# Reading an acyltransferase surface through nanobody mutations

A proline, the second of a back-to-back pair, sits in a loop on an acyltransferase from Micrococcales. That loop and the strands nearby form the site for our nanobody. The structures and outcomes that follow are all predictions from modelled interfaces, not measurements.

Target: MTRNTLEARGPLVLKTISPGAGIEIGEDSGLTSVTISASSWITIGQRVLVGAGVLITDSDHHVVAADPVELRRHSGLPTPAARNRVVIEDDVFIGARAIVLKGVTIGRGSVIGAGSVVASNVPPGVIAAGNPCRVIATLKDFPV

Starting nanobody: EVQLVESGGGLVQAGGSLRLSCVASGIDISDDMMAWYRQPPGNERDWVATIDGGDTQYADSVKGRFTVSRDNAKNTLYLQMNSLEPEDTATYYCWDSEYRIWGQGTLVTVSS

Folding the sequences together gives this model.
Amino acid sequence: MTRNTLEARGPLVLKTISPGAGIEIGEDSGLTSVTISASSWITIGQRVLVGAGVLITDSDHHVVAADPVELRRHSGLPTPAARNRVVIEDDVFIGARAIVLKGVTIGRGSVIGAGSVVASNVPPGVIAAGNPCRVIATLKDFPV
Amino acid sequence: EVQLVESGGGLVQAGGSLRLSCVASGIDISDDMMAWYRQPPGNERDWVATIDGGDTQYADSVKGRFTVSRDNAKNTLYLQMNSLEPEDTATYYCWDSEYRIWGQGTLVTVSS
């Protein structure tokens, strides 16, 4: 990897919260007031644009258990897993205030509507939006 | 060798049906998000359908007519295409998200 050209506007929060966790951001990507919290691995490709207030995480941050108040507060972080990693491919655009959750891959060139909750993978070359985020159209004139 | 191989394309009359297969070799496609795309003559590839676990999604133009499914024992993705229209004429490609690979395509021609 040569020079990593990251453009950030406003507060940017990058956290690695577990041993061996990492965040990679490719060239010519731009992030505006974004929070990224990694317990495993989060990869953002090249020429990705991430709108203001977006949260990207590969972790639940608390254990989900039968006694949610006591166990969630006192059980520590969930175990990191490779399947929890988040991959945002090249040329993706993520609209403001979207949330990208564990295990999600957003395919090359796709557009995520503002305010969406991305809890499932998004194929390349589409427009997806909503909570839960669903594909709503093919992105026209994007070669996949 | 890692590859996806589509088959089942051909010439079919409008209103007819075809079932496409995408056989994976060298990789295990269980639990991967996979998708079908199609490329009409002279156009870009368009998304057709996605399967991710038990969740499926379809382009508006094919909803109710096409069904994507997977047989993990055969390591194969399927696209059942019913009520075919001439506008469905295209080369159909499968795609796997984990390995980021495409098949070679299978041509579907729908005659009026």
């Amino acid at each position: 990897m040569t020079r990593n050209t990251l453009e950030a506007r406003g507060p940017l929060v990058l956290k690695t919260i577990s041993p061996g966790a990492g965040i990679e951001i490719g060239e010519d990507s731009g992030l505006t007031s974004v929070t990224i919290s990694a317990s495993s691995w989060i990869t953002i490709g090249q020429r990705v644009l991430v709108g203001a207030g977006v949260l990207i995480t590969d972790s639940d941050h608390h254990v989900v258990a039968a006694d949610p108040v006591e166990l969630r507060r006192h059980s520590g972080l969930p175990t990191p897993a490779a399947r929890n990693r988040v991959v945002i491919e090249d040329d993706v655009f993520i609209g403001a205030r979207a949330i990208v959750l564990k295990g999600v891959t957003i395919g090359r060139g796709s557009v995520i509507g503002a305010g969406s909750v991305v809890a499932s993978n998004v194929p390349p070359g589409v427009i997806a939006a909503g909570n839960p985020c669903r594909v709503i159209a093919t992105l026209k004139d994007f070669p996949v | 060798e890692v590859q996806l191989v589509e088959s089942g394309g051909g010439l079919v009359q409008a209103g007819g049906s075809l079932r496409l297969s995408c056989v994976a070799s060298g990789i295990d496609i269980s639990d991967d998000m996979m998708a079908w795309y199609r490329q009409p003559p002279g156009n870009e590839r368009d998304w057709v359908a996605t399967i991710d676990g038990g969740d499926t999604q379809y382009a508006d133009s094919v909803k109710g007519r096409f069904t994507v499914s997977r047989d993990n024992a055969k390591n194969t993705l399927y696209l059942q295409m019913n009520s075919l229209e001439p506008e469905d004429t295209a080369t159909y490609y499968c795609w796997d998200s984990e390995y980021r690979i495409w098949g070679q395509g299978t041509l579907v021609t729908v005659s009026s």

Numbering is sequential along each chain, not an antibody scheme. At the start, the nanobody's Tyr37 and Trp95 lie against that proline, target Pro124, while Trp47 covers target Pro123, Val126 and Val135. Every mutation is in the nanobody, and each variant is compared with the parent sequence, the best design so far.

## D52L + D55N

In CDR2, Asp52 hydrogen-bonds to target Asn121, and Asp55 forms a salt bridge with target Arg134. How does D52L + D55N affect recognition of the target?

Prediction: Recognition suffers badly.

Leu52 only grazes target Ser120, and Asn55 finds no lasting partner. Losing both polar links probably explains the drop, though their shares cannot be separated.

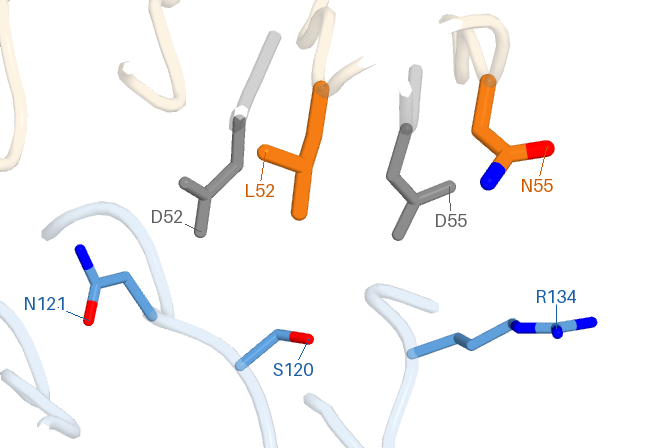
D52L + D55N by target Ser120, Asn121 and Arg134, with old side chains gray, new ones orange and target residues blue. In every panel, a dashed line is a polar contact in that particular model; the description keeps to bonds found in a majority of the models.

## M33L + T50S + Q57L

Met33 in CDR1 rests on target Asn121, Val122 and Pro123. In CDR2, Thr50 brushes target Pro123, while Gln57 lies against target Arg134 and Val135, hydrogen-bonding to the latter's backbone. Which way does affinity move with M33L + T50S + Q57L?

Prediction: Sharply downward.

No reliable pose emerges. Leucine cannot make Gln57's side-chain hydrogen bonds, but any of the mutations could contribute.

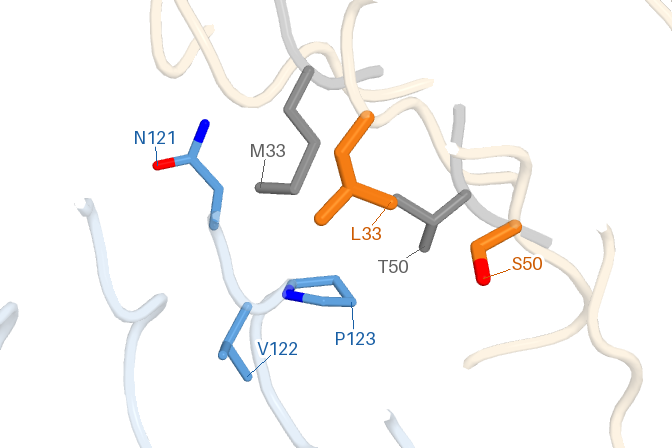
M33L and T50S near target Asn121, Val122 and Pro123.

## M33Q + T56L + E98D

Met33 covers the target's Asn121 loop, Thr56 in CDR2 has no stable contact, and Glu98 in CDR3 pairs with target Arg85. Verdict on M33Q + T56L + E98D?

Prediction: Neutral, so the parent sequence stays.

Gln33 leans on target Asn121 and hydrogen-bonds to its backbone. Asp98 also bonds to that asparagine, while Leu56 remains unengaged. The new polar contacts may offset those lost.

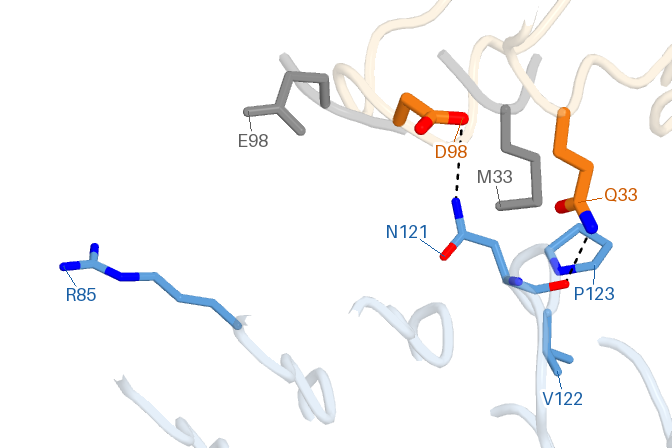
M33Q and E98D with target Arg85, Asn121, Val122 and Pro123.

## M33R + T50I + R100L

Met33 and Thr50 both meet target Pro123, and Arg100 in CDR3 makes a salt bridge with target Glu89. Does M33R + T50I + R100L retain, exceed or fall short of the parent's binding?

Prediction: It falls far short.

The complex cannot be modelled with confidence. Plausible costs include the missing partner for target Glu89 and a bulky charge against the proline loop.

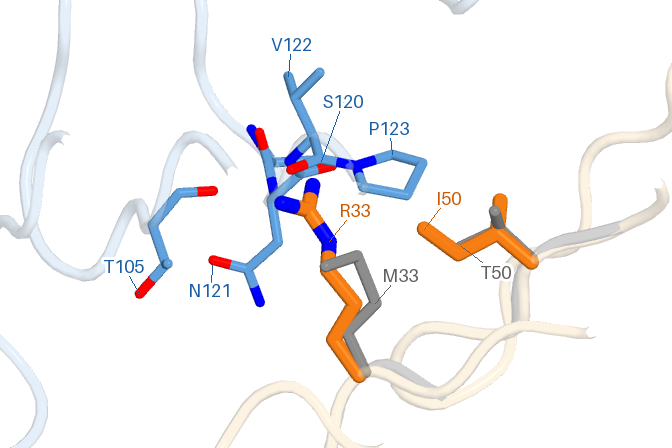
M33R and T50I, overlaid on the parent's pose, by target Thr105, Ser120, Asn121, Val122 and Pro123.

## D52E + D55G + R100D

Asp52, Asp55 and Arg100 engage target Asn121, Arg134 and Glu89, respectively. Would D52E + D55G + R100D make the binder better?

Prediction: Probably not; it looks much worse.

Glu52 keeps a hydrogen bond to target Asn121 and adds packing. However, Gly55 loses its partner, and Asp100 puts negative charge beside target Glu89. Two broken salt bridges and a repulsion are the likely trouble.

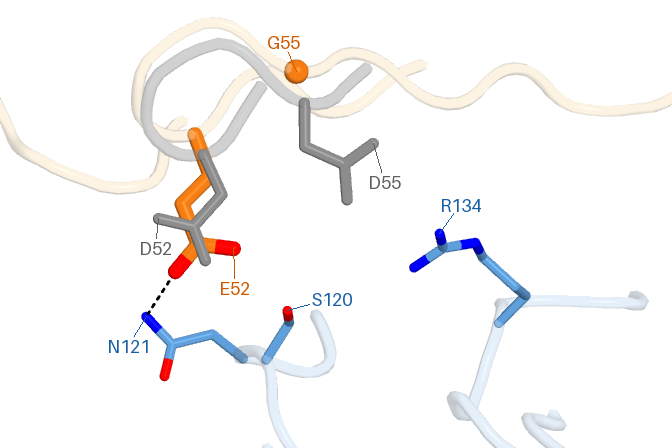
D52E and D55G beside target Ser120, Asn121 and Arg134.

## T56S + E98G

Thr56 makes no consistent contact, while Glu98 is salt-bridged to target Arg85. Is binding diminished in T56S + E98G?

Prediction: No, it is enhanced, and this becomes the parent sequence.

Ser56 just reaches target Arg134, Gly98 has no regular partner, and framework Glu44 now meets target Asp141. The Arg85 bridge appears dispensable. Glycine might let CDR3 settle more comfortably, but the contacts do not clearly explain the gain.

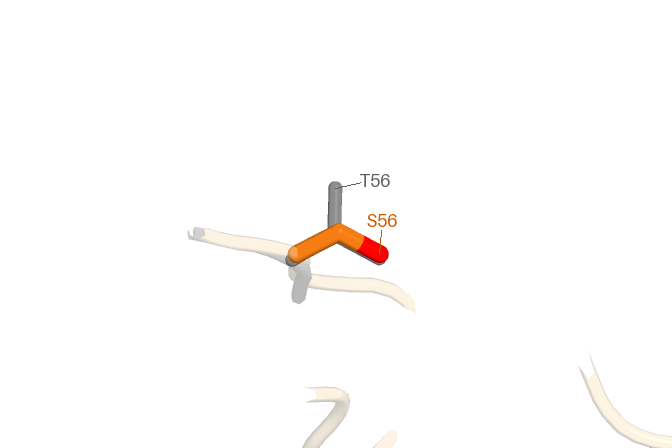
T56S, with no target residue near enough to draw.

## M34L

Met34 in CDR1 has no persistent contact with the target. What does M34L do to recognition?

Prediction: Recognition improves, and the mutation is carried forward.

Leu34 stays off the interface too, yet Trp47 now packs against target Thr138, and Ser97 against target Asn121. This position usually faces a nanobody's core, so leucine may act by adjusting its neighbours.

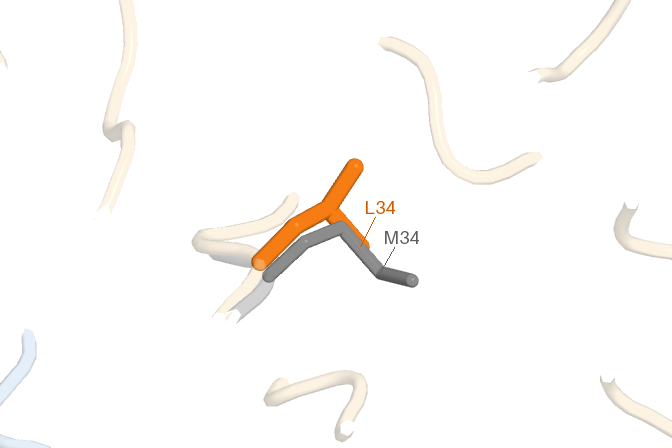
M34L, with no target residue within drawing range.

## D31G + T50S + D52E

Asp31 in CDR1 is unengaged, Thr50 now sits against target Pro123, and Asp52 hydrogen-bonds to target Asn121's side chain and backbone. Where does affinity go with D31G + T50S + D52E?

Prediction: Upward, and all three mutations join the parent sequence.

Glu52 keeps both bonds and packs against target Ser120 and Asn121. Gly31 is idle and Ser50 eases off the proline, while Tyr37 gains target Pro123 and Glu44 gains target Phe142. Glutamate's extra reach may help, though no mutation is isolated. D52E and T50S each appeared in a poorer variant earlier, so companions matter.

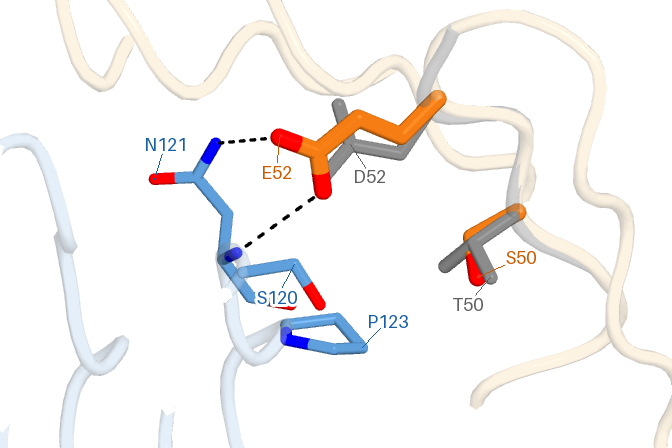
D52E and T50S alongside target Ser120, Asn121 and Pro123.

## A35V + S97G

Ala35 in CDR1 skims target Pro123, and Ser97 in CDR3 rests on target Asn121. What is the verdict on A35V + S97G?

Prediction: Detrimental.

Val35 presses against the proline, but Tyr37 loses it, Gly97 lets go of the asparagine, and Arg100 leaves target Val87. Trp47 trades packing on target Thr138 for a backbone hydrogen bond. Valine's bulk may displace neighbours, or the serine may be missed.

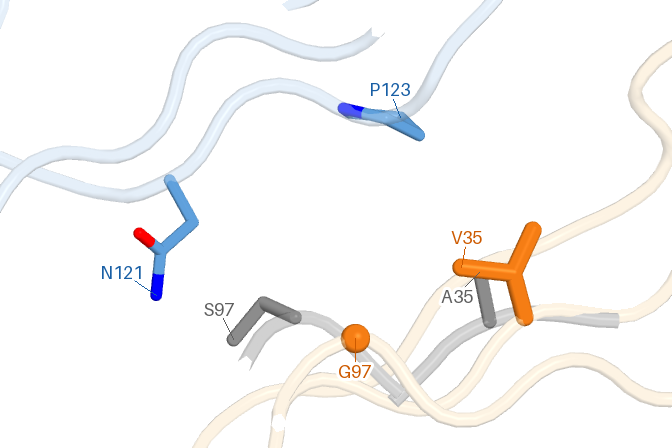
A35V + S97G near target Asn121 and Pro123.

## E52R

Glu52 lies along target Ser120 and Asn121, hydrogen-bonding to the latter. Does E52R match, beat or trail the parent's binding?

Prediction: It trails by a wide margin.

Arg52 merely brushes target Ser120, and contacts with target Phe142 and Thr138 fade elsewhere. This single mutation suggests that the asparagine favors a hydrogen-bond acceptor here, a role arginine's side chain cannot fill.

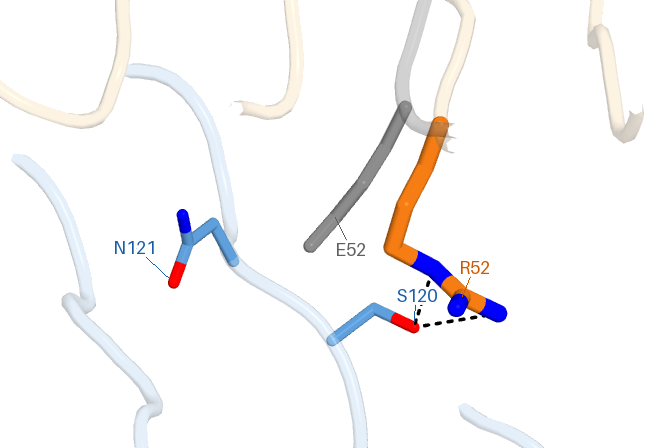
E52R next to target Ser120 and Asn121.

## M33I + R100P

Met33 spans target Asn121 to Pro123. Arg100 now lies across target Val87 and Thr105 while pairing with Glu89. Would M33I + R100P improve the binder?

Prediction: Probably not; it looks far worse.

No dependable pose is found. Proline removes the charge and constrains CDR3, while branched isoleucine may fit less easily than flexible methionine. Either could be responsible.

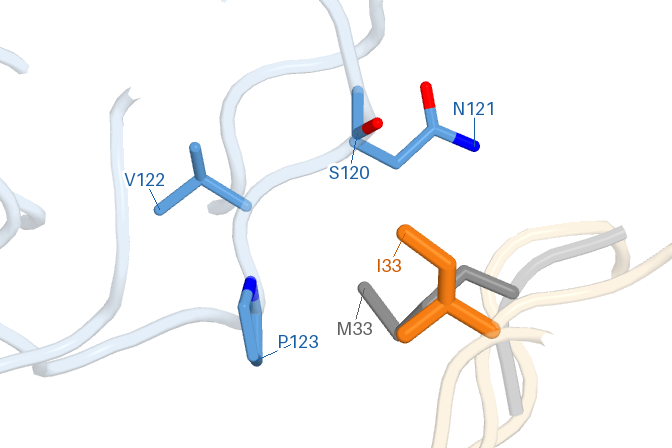
M33I near target Ser120, Asn121, Val122 and Pro123.

## S56I

Ser56 makes only glancing contact with target Arg134. Does S56I diminish binding?

Prediction: No, it is about the same, and serine stays.

Ile56 touches the arginine just as lightly. The position seems too peripheral for extra hydrophobic bulk to pay.

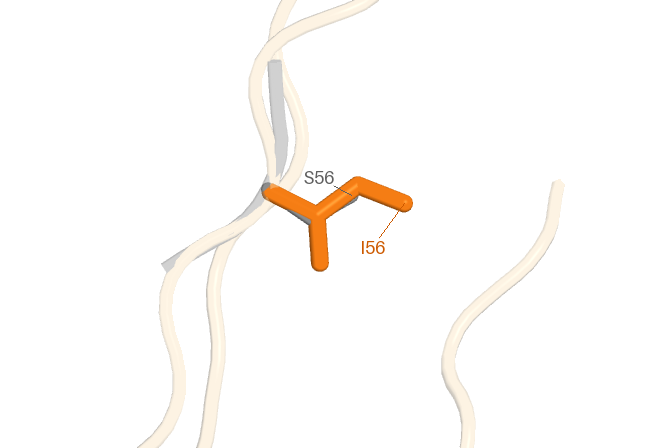
S56I, with no target residue close enough to show.

## E52Y + W95F

Glu52 holds target Asn121, and Trp95 in CDR3 sits against target Pro124. How does recognition respond to E52Y + W95F?

Prediction: It suffers greatly.

The nanobody adopts a different pose. Tyr52 contacts target Thr105 and Asn121 without the hydrogen bonds, and Phe95 meets target Pro124 and Phe142. The lost bonds are a likely cost, though the smaller ring at 95 may also matter.

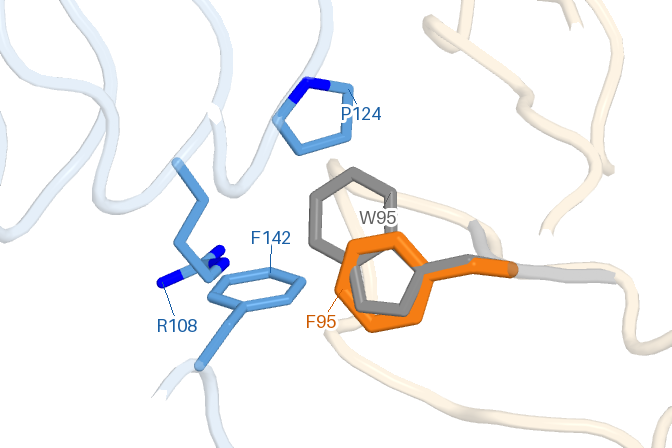
W95F with target Arg108, Pro124 and Phe142, the parent overlaid on the new pose.

## Q57E + S97T + R100T

Gln57 engages target Arg134 and Val135, Ser97 touches target Asn121, and Arg100 bridges to target Glu89. Which direction does affinity take with Q57E + S97T + R100T?

Prediction: Steeply downward.

Glu57 preserves glutamine's contacts, and Thr97 reaches target Thr105 as well as Asn121. Thr100 hardly meets target Glu89, and framework contacts with target Pro123, Thr138 and Phe142 disappear. The broken salt bridge is the leading suspect, though it is not tested alone.

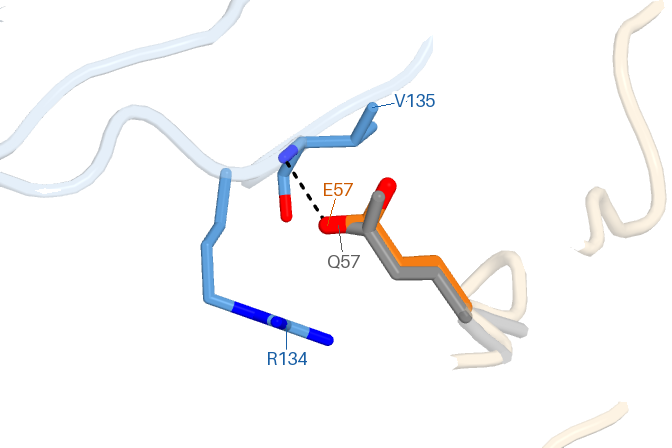
Q57E beside target Arg134 and Val135.

## S56G + S97R

Ser56 sits at the fringe of target Arg134, and Ser97 lies against target Asn121. Verdict on S56G + S97R?

Prediction: Strongly detrimental.

Modelling yields no trustworthy pose. Arginine may be too large for serine's place, although glycine could also loosen CDR2.

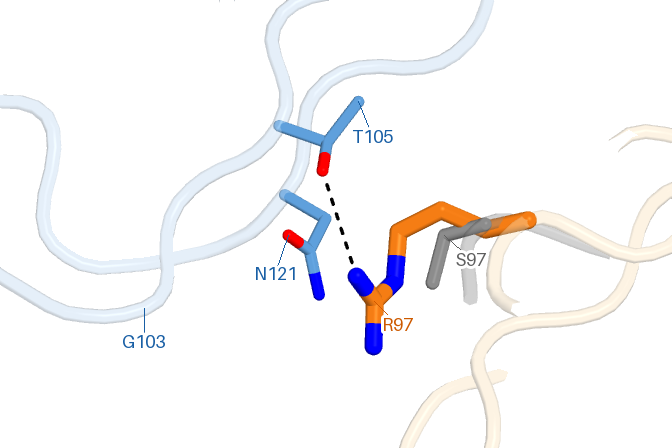
S97R near target Gly103, Thr105 and Asn121.

## What this target wants

The best design carries D31G + M34L + T50S + D52E + T56S + E98G. It is predicted to bind far better than the start, with a confidently modelled interface.

Final nanobody: EVQLVESGGGLVQAGGSLRLSCVASGIDISGDMLAWYRQPPGNERDWVASIEGGDSQYADSVKGRFTVSRDNAKNTLYLQMNSLEPEDTATYYCWDSGYRIWGQGTLVTVSS

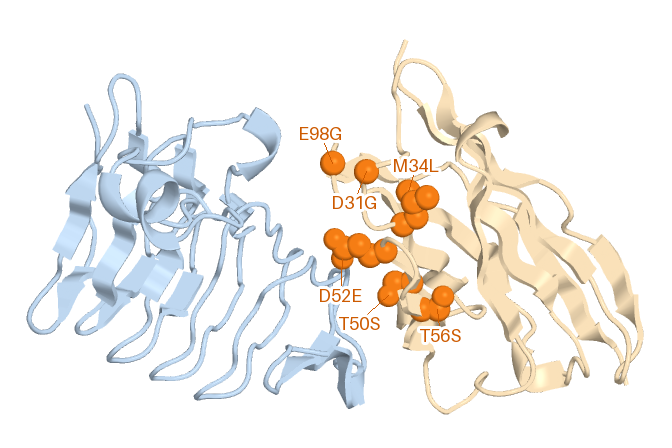
The final complex, target pale blue and nanobody pale orange, with mutated side chains as orange spheres.

The predictions favor a hydrophobic centre. The nanobody's Met33, Tyr37, Trp47 and Trp95 cover the target's proline pair, with Trp47 extending to target Val126, Val135 and Thr138. Glu44, Arg45 and Trp102 meet the target's tail, Asp141 to Val144. Most of these framework contacts are not tested by mutation.

Around that centre, the models favor matched polar partners: an acid at 52 for target Asn121, aspartate at 55 for target Arg134, and arginine at 100 for target Glu89. Gln57 bonds to target Val135's backbone, and small Ser97 fits beside target Asn121. Leucine at 34 helps without touching the target, whereas 56 tolerates bulk and 98 needs no charge.

The clearest thing to avoid is arginine at 52. Every variant replacing Asp55, Ser97 or Arg100 is also predicted to bind worse, as are those with leucine, isoleucine or arginine at 33, though each of these includes other mutations.